# A nanobody against a Bacillus GntR C-terminal domain

A glutamate on one of the target's helices lay beneath the CDR2 loop of the starting nanobody, ringed by hydroxyl groups and an arginine. The target was the GntR C-terminal domain-containing protein from Bacillus sp. AFS040349, possibly represented here by a single domain. All structures and binding outcomes were computed, with no affinity measurements behind them.

Target sequence: MGMERIKKHGIDTELLEEMQNILKQMKEVKDVYSYTQLNHSFHMCLINMSKSETVKNMYLRLGWPLLRIQSVSFAKEGNIEKSINEHQLIINLLNEQKLDELSDLIVKHNEDVIVSVQKVLRS

Starting nanobody: QVQLVESGGGLVQPGRSLRLSCAASGYIISFMYIAWYRQAPGKQRELVASITTSGRIKYADSVKGRFTISRDNGKNTVYLQMNSLKPEDTAVYYCNVEWFEYWGQGTQVTVSS

The predicted pose of the binder on its target:
């Protein structure tokens, strides 16, 4: 749904510019706390680019519990670097307007988030 | 554990100035979209000014040239400088991390002779 709206309405260049700035900061921060907040802002830009209030409201409802769970995942060795690479690929695909490939990447990314949440909840 | 606290409101005469502050804890404001909203009685809450992670600023047309949004990352605080205040600016002012569902009590601004 969100990717279909981007295909229909085009890419919001102001949001893409903000995502690029956020990614630059994600590469610079050293701590999980800062990284997790930047990651949230990156995803909100992508969600707003889709212009879907339904997707946005679902993400907002998850809110702070999601950030806490994500911070546990990002604390694991290698996960921040993997996340940076995925976010860079998202930006590259947006810049190249390869929206079908981007859709596949976002699905894979969401599946990995679900797996990470399940691991935290097993405690 | 996470909060935004608005302050600096008051009763002032038309043409005067006020400076609102939004102090954050638990958030790093330079990583977030921050906005000031206002709500007058019987009206919908409206965007007044916003500042993005890269420093991009937007203003509502009704306040352009009179209001200035800024942030101090060292104090983790966002400001709204309100000059040349008019009775139409009377409202409760809220700061918000855009796209989080967090709204504090706000700070009342009343512009009246």
């Amino acid at each position: 749904m969100g990717m279909e709206r981007i295909k229909k309405h085009g890419i919001d260049t102001e949001l893409l510019e903000e995502m690029q700035n956020i990614l630059k900061q994600m590469k610079e921060v050293k701590d999980v706390y800062s990284y997790t907040q930047l990651n949230h802002s990156f995803h909100m830009c992508l969600i707003n680019m889709s212009k879907s209030e339904t997707v946005k409201n679902m993400y907002l409802r998850l809110g702070w519990p999601l950030l806490r769970i994500q911070s546990v995942s990002f604390a694991k060795e290698g996960n921040i670097e993997k996340s940076i690479n995925e976010h860079q690929l998202i930006i590259n695909l947006l810049n190249e307007q390869k929206l079908d490939e981007l859709s596949d990447l976002i699905v894979k990314h969401n599946e990995d988030v679900i797996v990470s949440v399940q691991k935290v909840l097993r405690s | 554990q996470v909060q935004l606290v608005e302050s600096g409101g008051g009763l002032v005469q038309p043409g005067r100035s006020l400076r609102l502050s939004c102090a954050a804890s638990g958030y790093i404001i330079s990583f977030m979209y921050i906005a000031w909203y206002r709500q007058a009685p019987g009206k919908q809450r409206e965007l007044v000014a916003s500042i993005t992670t890269s420093g991009r600023i937007k203003y509502a047309d009704s306040v352009k040239g009179r209001f200035t949004i800024s942030r101090d990352n060292g104090k983790n605080t966002v400001y709204l400088q309100m000059n040349s205040l008019k009775p139409e600016d009377t409202a409760v002012y809220y700061c918000n991390v855009e796209w989080f569902e967090y709204w504090g009590q706000g700070t009342q601004v009343t512009v009246s002779s």

Numbering runs sequentially along each chain rather than following an antibody scheme. In each round, a script changed binder residues in the working design, the best so far, and the variant was compared with that design.

## The acidic patch and its surroundings

Round 1 combined T52K and R56Y. Binder T52 had hydrogen-bonded to that glutamate, target E18, while binder R56 formed salt bridges with target E17 and E18 and rested against E14. The pair was predicted to diminish binding and was dropped. No reliable pose emerged, but the lysine may have failed to replace the charge pairing lost with the arginine.

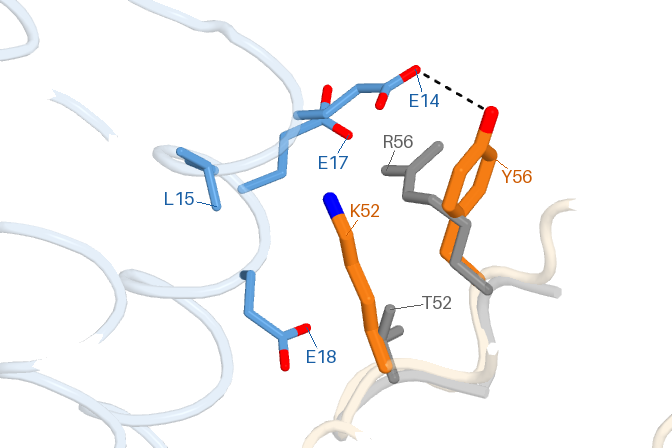
T52K and R56Y near target E14, E17 and E18, with old side chains in gray, new ones in orange and target residues in blue. Throughout, dashed lines are the polar contacts of just the one model drawn; a bond that most other predictions lack is treated as absent in the text.

Round 2 introduced Y33H and T52H, replacing a binder tyrosine that lay against target E18 and C45 and the threonine bonded to E18. Affinity was expected to fall, so neither was kept. The variant could not be placed with confidence; histidines, mostly uncharged at neutral pH, perhaps offered this acidic surface too little.

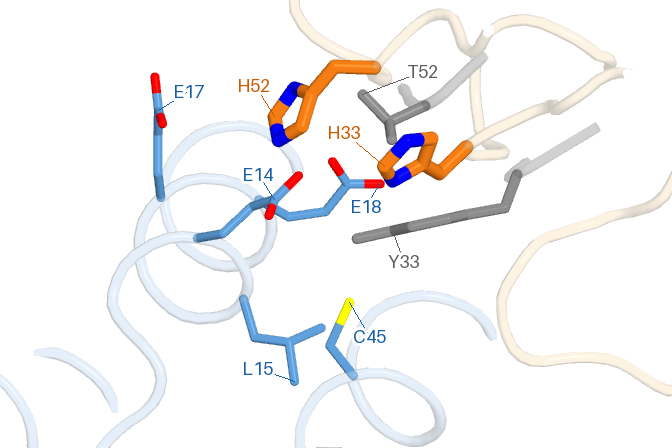
Y33H and T52H beside target E18 and C45.

In round 3, G26K altered a glycine whose backbone hydrogen-bonded to target Y33 and Q37, and S54D altered a serine that bonded to target E18 and touched N21. Predicted binding diminished sharply, and the variant was discarded. Its pose was uncertain, though an aspartate beside target E18 would plausibly turn a hydrogen bond into repulsion.

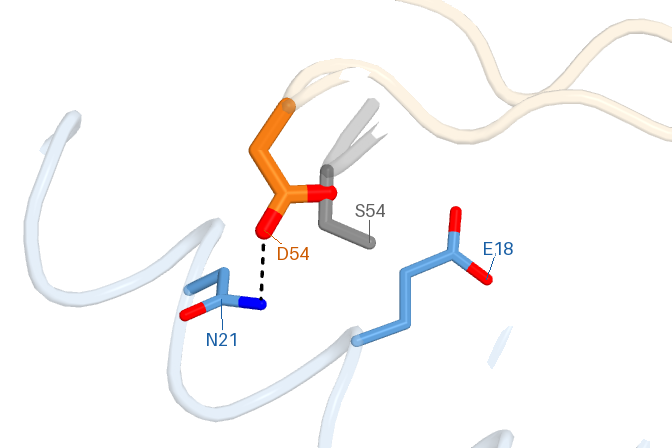
S54D with target E18 and N21.

## CDR1 along the Q37 helix

Round 4 tested I28T and M32I. Binder I28 had leaned on target Y33, S34 and Q37, with a backbone hydrogen bond to Q37, which binder M32 also touched. These changes were expected to enhance affinity, and both entered the working design. Binder T28 kept the backbone bond, I32 only grazed target S41, and Y27 gained contact with target Q37, although binder G26 and Y33 lost contacts. A small polar residue may suit this polar stretch, but the contacts did not clearly explain the gain.

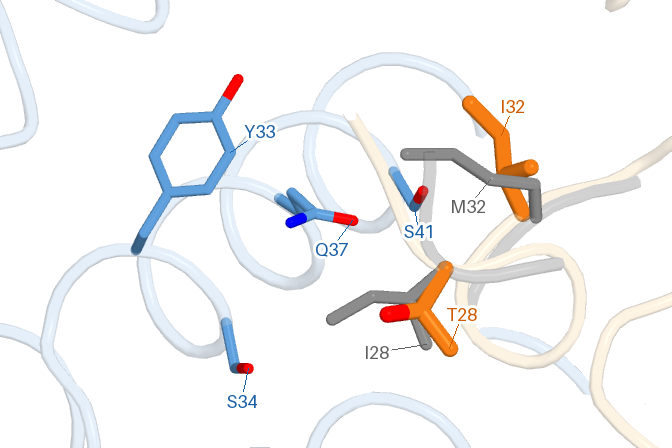
I28T and M32I near target Y33, S34, Q37 and S41.

Round 5 paired Y27S with F100N. Binder Y27 had rested against target Q37 and W64, and binder F100 against target H40 and W64. A large reduction in affinity was expected, and both rings were retained. The variant had no dependable pose, probably because small polar side chains could not cover the same surface.

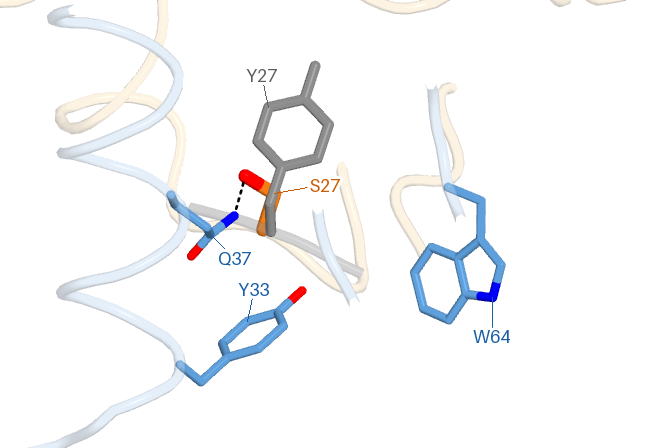
Y27S with target Y33, Q37 and W64.

## CDR2 and CDR3 on either side of the site

Round 6 brought T52R and W99Y. By then binder T52 only brushed target E18, while binder W99 lay against target M44, C45 and N48. The combination was predicted to boost binding greatly and became the working design. Binder R52 formed salt bridges with target E14 and E18. Binder Y99 contacted target L15, C45 and N48 and hydrogen-bonded through its backbone to N48, while binder Y27 gained a bond to the target S41 backbone. Arginine's broad, charged tip probably suited the paired glutamates, though the tyrosine's share of the gain was not isolated.

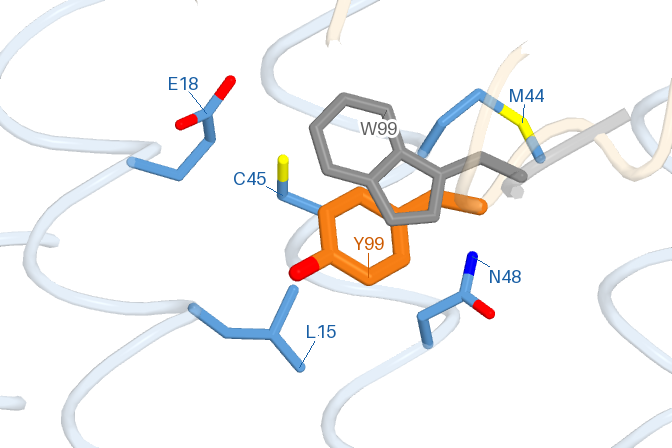
W99Y among target L15, M44, C45 and N48, with the old binder laid onto the new pose.

In round 7, R56N and E101D replaced residues that formed salt bridges with target E17 and K56, respectively. Expected affinity was essentially unchanged, and the working design stayed as it was. Binder N56 made no lasting contact, and D101 lost the bridge and sat near the like-charged target E53. Both bridges therefore seemed dispensable in this setting.

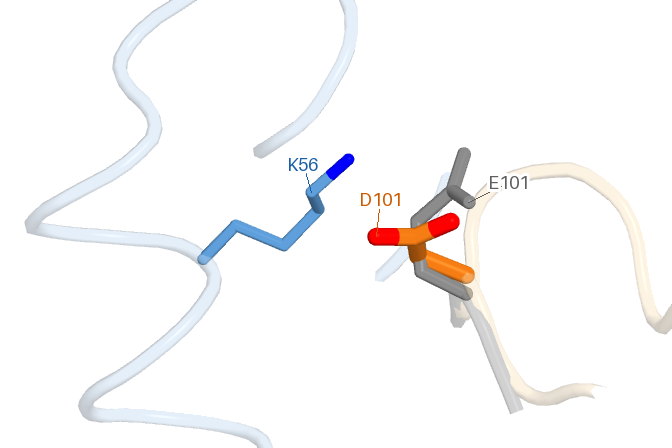
E101D beside target K56.

Round 8 combined R52G with R56N, replacing the arginine paired with target E14 and E18 and the one paired with E17. This was predicted to diminish binding severely and was not adopted. Both new residues merely skimmed target E18, and binder Y27 and Y99 lost hydrogen bonds. Because R56N had been tolerated in round 7, the loss of R52 was the likelier cause.

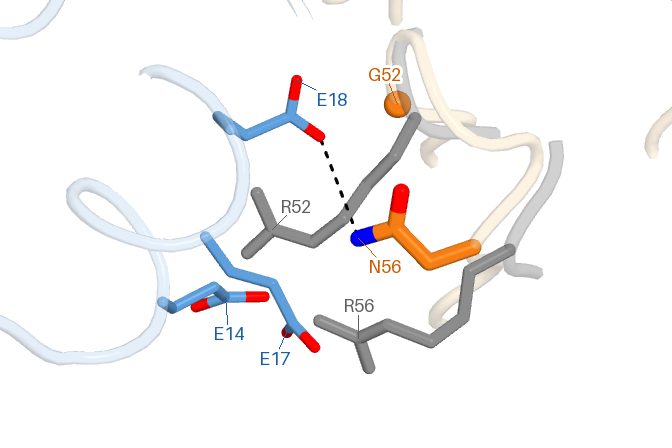
R52G and R56N facing target E14, E17 and E18.

## The CDR1 surface and the E18 hydrogen bonds

Round 9 made G26P and I32M, at positions in light contact with target Q37 and S41, respectively. Expected affinity dropped steeply, and the pair was rejected. No trustworthy pose was found. Methionine had been accommodated in the starting design, so suspicion fell on proline restricting a flexible glycine backbone.

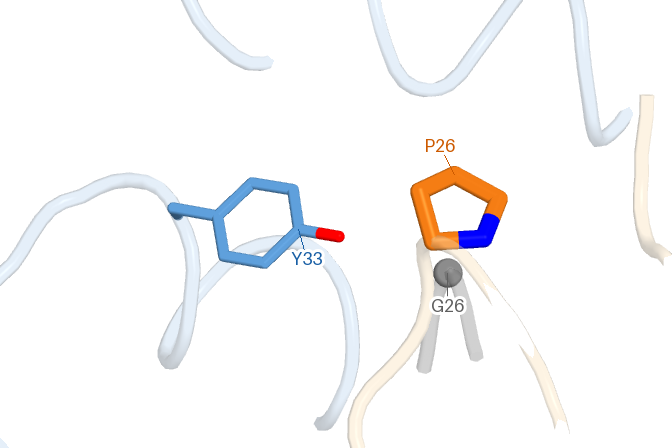
G26P near target Y33.

Round 10 tested F31V and E101Q. Binder F31 had nestled among target Q25, S34, Q37 and L38, with its backbone bonded to S41, and binder E101 had paired with target K56. The changes were predicted to diminish binding markedly and were set aside. The pose was unresolved, but the bridge had seemed expendable in round 7, suggesting that valine was too small to replace the ring.

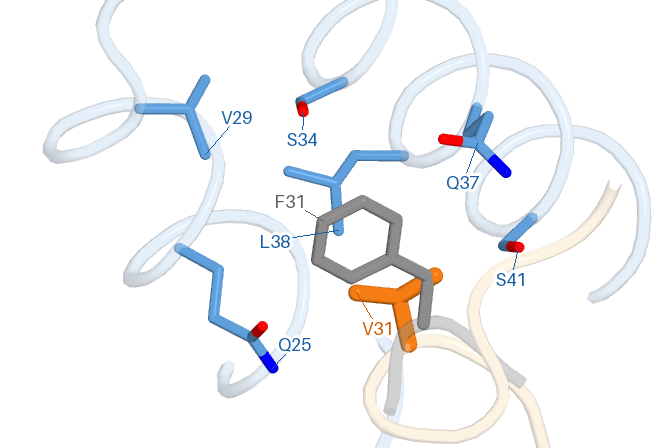
F31V amid target Q25, S34, Q37, L38 and S41.

In round 11, F31M changed the same phenylalanine, and R52S changed the arginine bridging target E14 and E18. The variant was expected to reduce affinity greatly and went no further. With no credible pose, the lost ring and lost charge remained equally plausible causes.

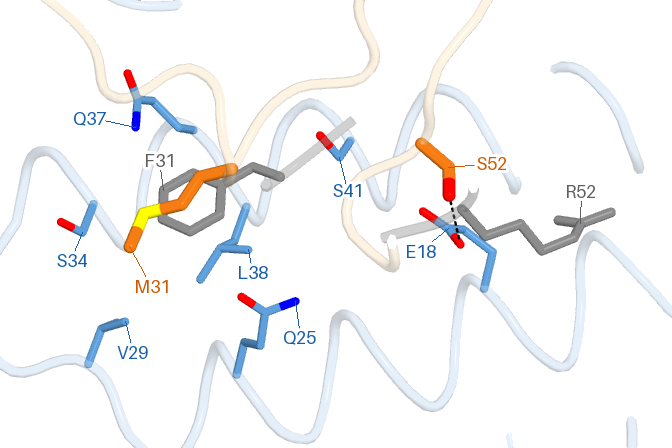
F31M and R52S with target E18, Q25, S34, Q37 and L38.

Round 12 joined G26E, at the glycine grazing target Q37, with T53I, at a threonine hydrogen-bonded to target E18 and N21. Predicted binding fell heavily, so neither change was retained. The binder's placement was unclear. Isoleucine resembles threonine in shape but lacks its hydroxyl, which may have mattered alongside the loss of glycine.

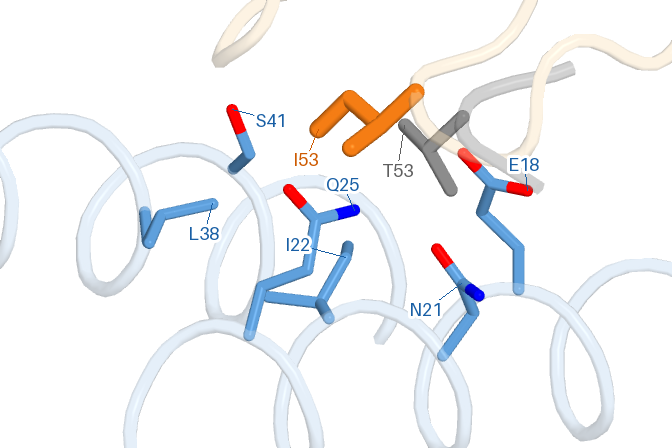
T53I near target E18, N21 and I22.

Round 13 applied R52S and T53S to the neighbors that engaged target E14 and E18, and E18 and N21, respectively. A large loss of affinity was expected, and the working design stood. No reliable pose resulted. Serine preserved the hydroxyl at position 53, making the missing arginine the stronger suspect, although threonine's methyl group may also have contributed.

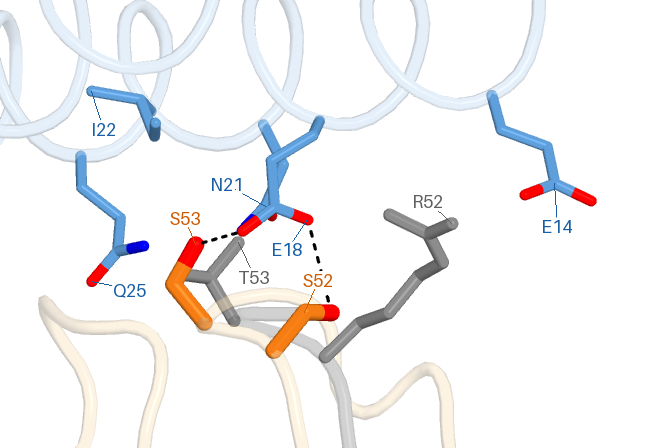
R52S and T53S beside target E14, E18 and N21.

## The aromatic contacts near H40 and S41

Round 14 introduced Y27I and S30P. Binder Y27 had lain against target Q37 and H40 and hydrogen-bonded to Q37 and S41, while the backbone of binder S30 bonded to target Q25. The pair was predicted to diminish binding substantially and was dropped. The pose shifted: binder I27 touched target W64, P30 made no stable contact, and R52 lost both salt bridges. Removing these CDR1 hydrogen bonds may thus have unsettled CDR2 as well.

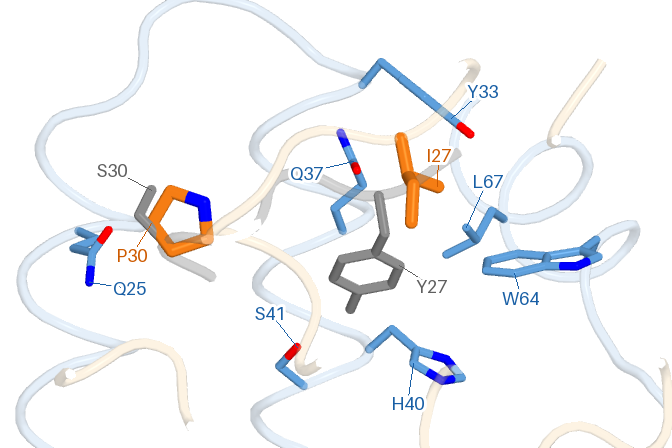
Y27I and S30P with target Q25, Q37, H40, S41 and W64.

In round 15, F31W replaced the ring lying among target Q25, S34, Q37 and L38, and F100H replaced the one against target H40, S41 and M44. Affinity was expected to decline steeply, and both phenylalanines stayed. The pose was indeterminate; tryptophan may have been too bulky, or histidine too polar beside the methionine.

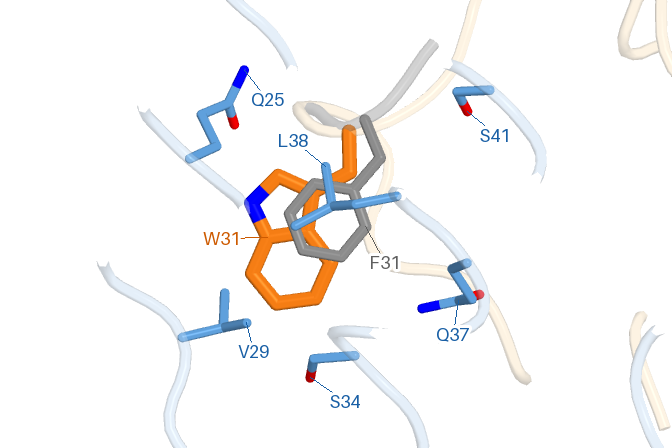
F31W among target Q25, S34, Q37 and L38.

Round 16 combined Y27A, at the tyrosine engaging target Q37, H40 and S41, with T28K, at a threonine bonded to Q37 through both backbone and side chain. The outcome was a large predicted loss of binding, and the variant was discarded. Binder A27 scarcely reached target Y33 and Q37, K28 kept only the backbone bond, and R52 lost its bridge to target E18. As in round 14, the tyrosine's ring and hydroxyl appeared to help seat the binder.

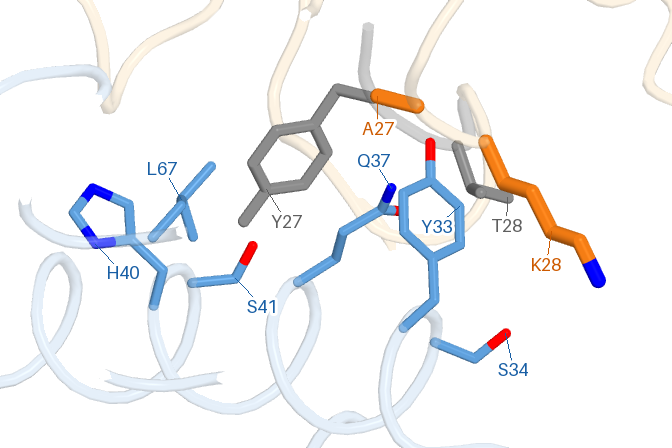
Y27A and T28K near target Y33, Q37, H40 and S41.

Round 17 paired R52S, at the arginine bridging target E14 and E18, with F100H, at the ring contacting target H40, S41 and M44. Together they were expected to reduce affinity sharply, and neither was kept. No convincing pose emerged. Each change had appeared only in unfavorable pairs, so their separate costs remained unknown.

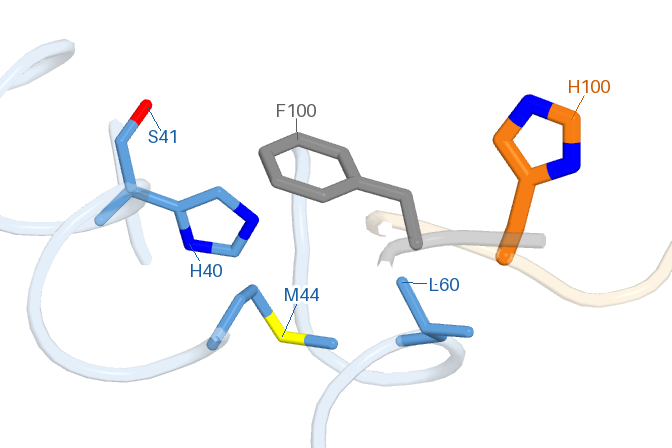
F100H with target H40, S41 and M44, with the variant laid onto the earlier design's pose.

## The CDR3 edge near K56

Round 18 tested E98P and E101D. Binder E98 had no persistent target contact, and E101 formed a salt bridge with target K56. The pair was predicted to boost binding and was carried forward. Binder P98 stayed clear of the target, while D101 kept the bridge despite lying near target E53. Binder G26 and S54 gained backbone bonds to target Q37 and N21, respectively, and Y99 reached target E18. Since E101D had brought no gain alongside R56N, proline may have helped by stiffening CDR3 or removing a negative charge.

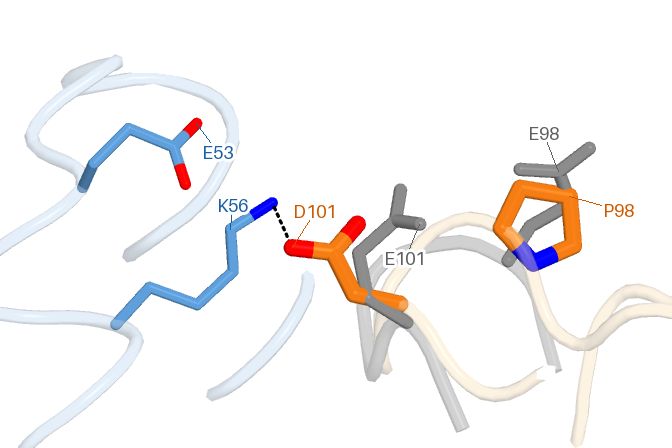
E98P and E101D with target E53 and K56.

## The resulting interface

The best design carried I28T, M32I, T52R, E98P, W99Y and E101D. It was expected to enhance affinity greatly over the start, and its interface was modelled with confidence.

Final nanobody: QVQLVESGGGLVQPGRSLRLSCAASGYTISFIYIAWYRQAPGKQRELVASIRTSGRIKYADSVKGRFTISRDNGKNTVYLQMNSLKPEDTAVYYCNVPYFDYWGQGTQVTVSS

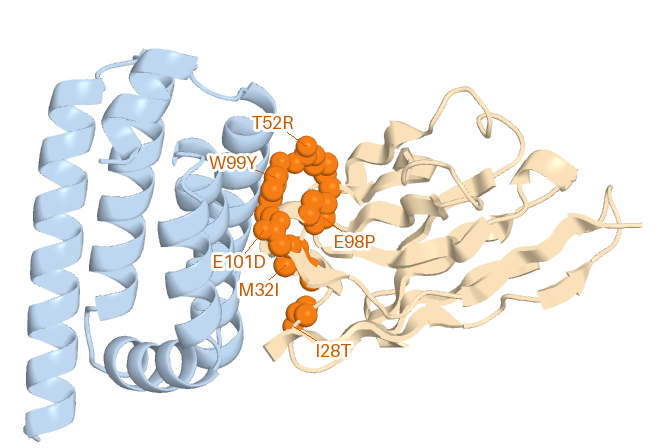
The final complex, with the target in pale blue, the binder in pale orange and side chains that differ from the start as orange spheres.

Because changes came in pairs, preferences at single positions were inferred. At the acidic patch, the predictions favored binder R52 bridging target E14 and E18, with hydroxyl-bearing T53 and S54 along target E18 and N21. In CDR1, they favored Y27 against target Q37, H40 and S41, a small polar T28 beside Q37, and F31 against Q25 and L38. In CDR3, they favored P98, followed by Y99 at target C45 and N48 and F100 at H40 and M44. Salt bridges from binder positions 56 and 101 appeared less important.

The predictions argued against shortening R52, placing an acid beside target E18, replacing binder G26, making binder position 31 smaller or larger, and giving up the tyrosine at 27 or the phenylalanine at 100.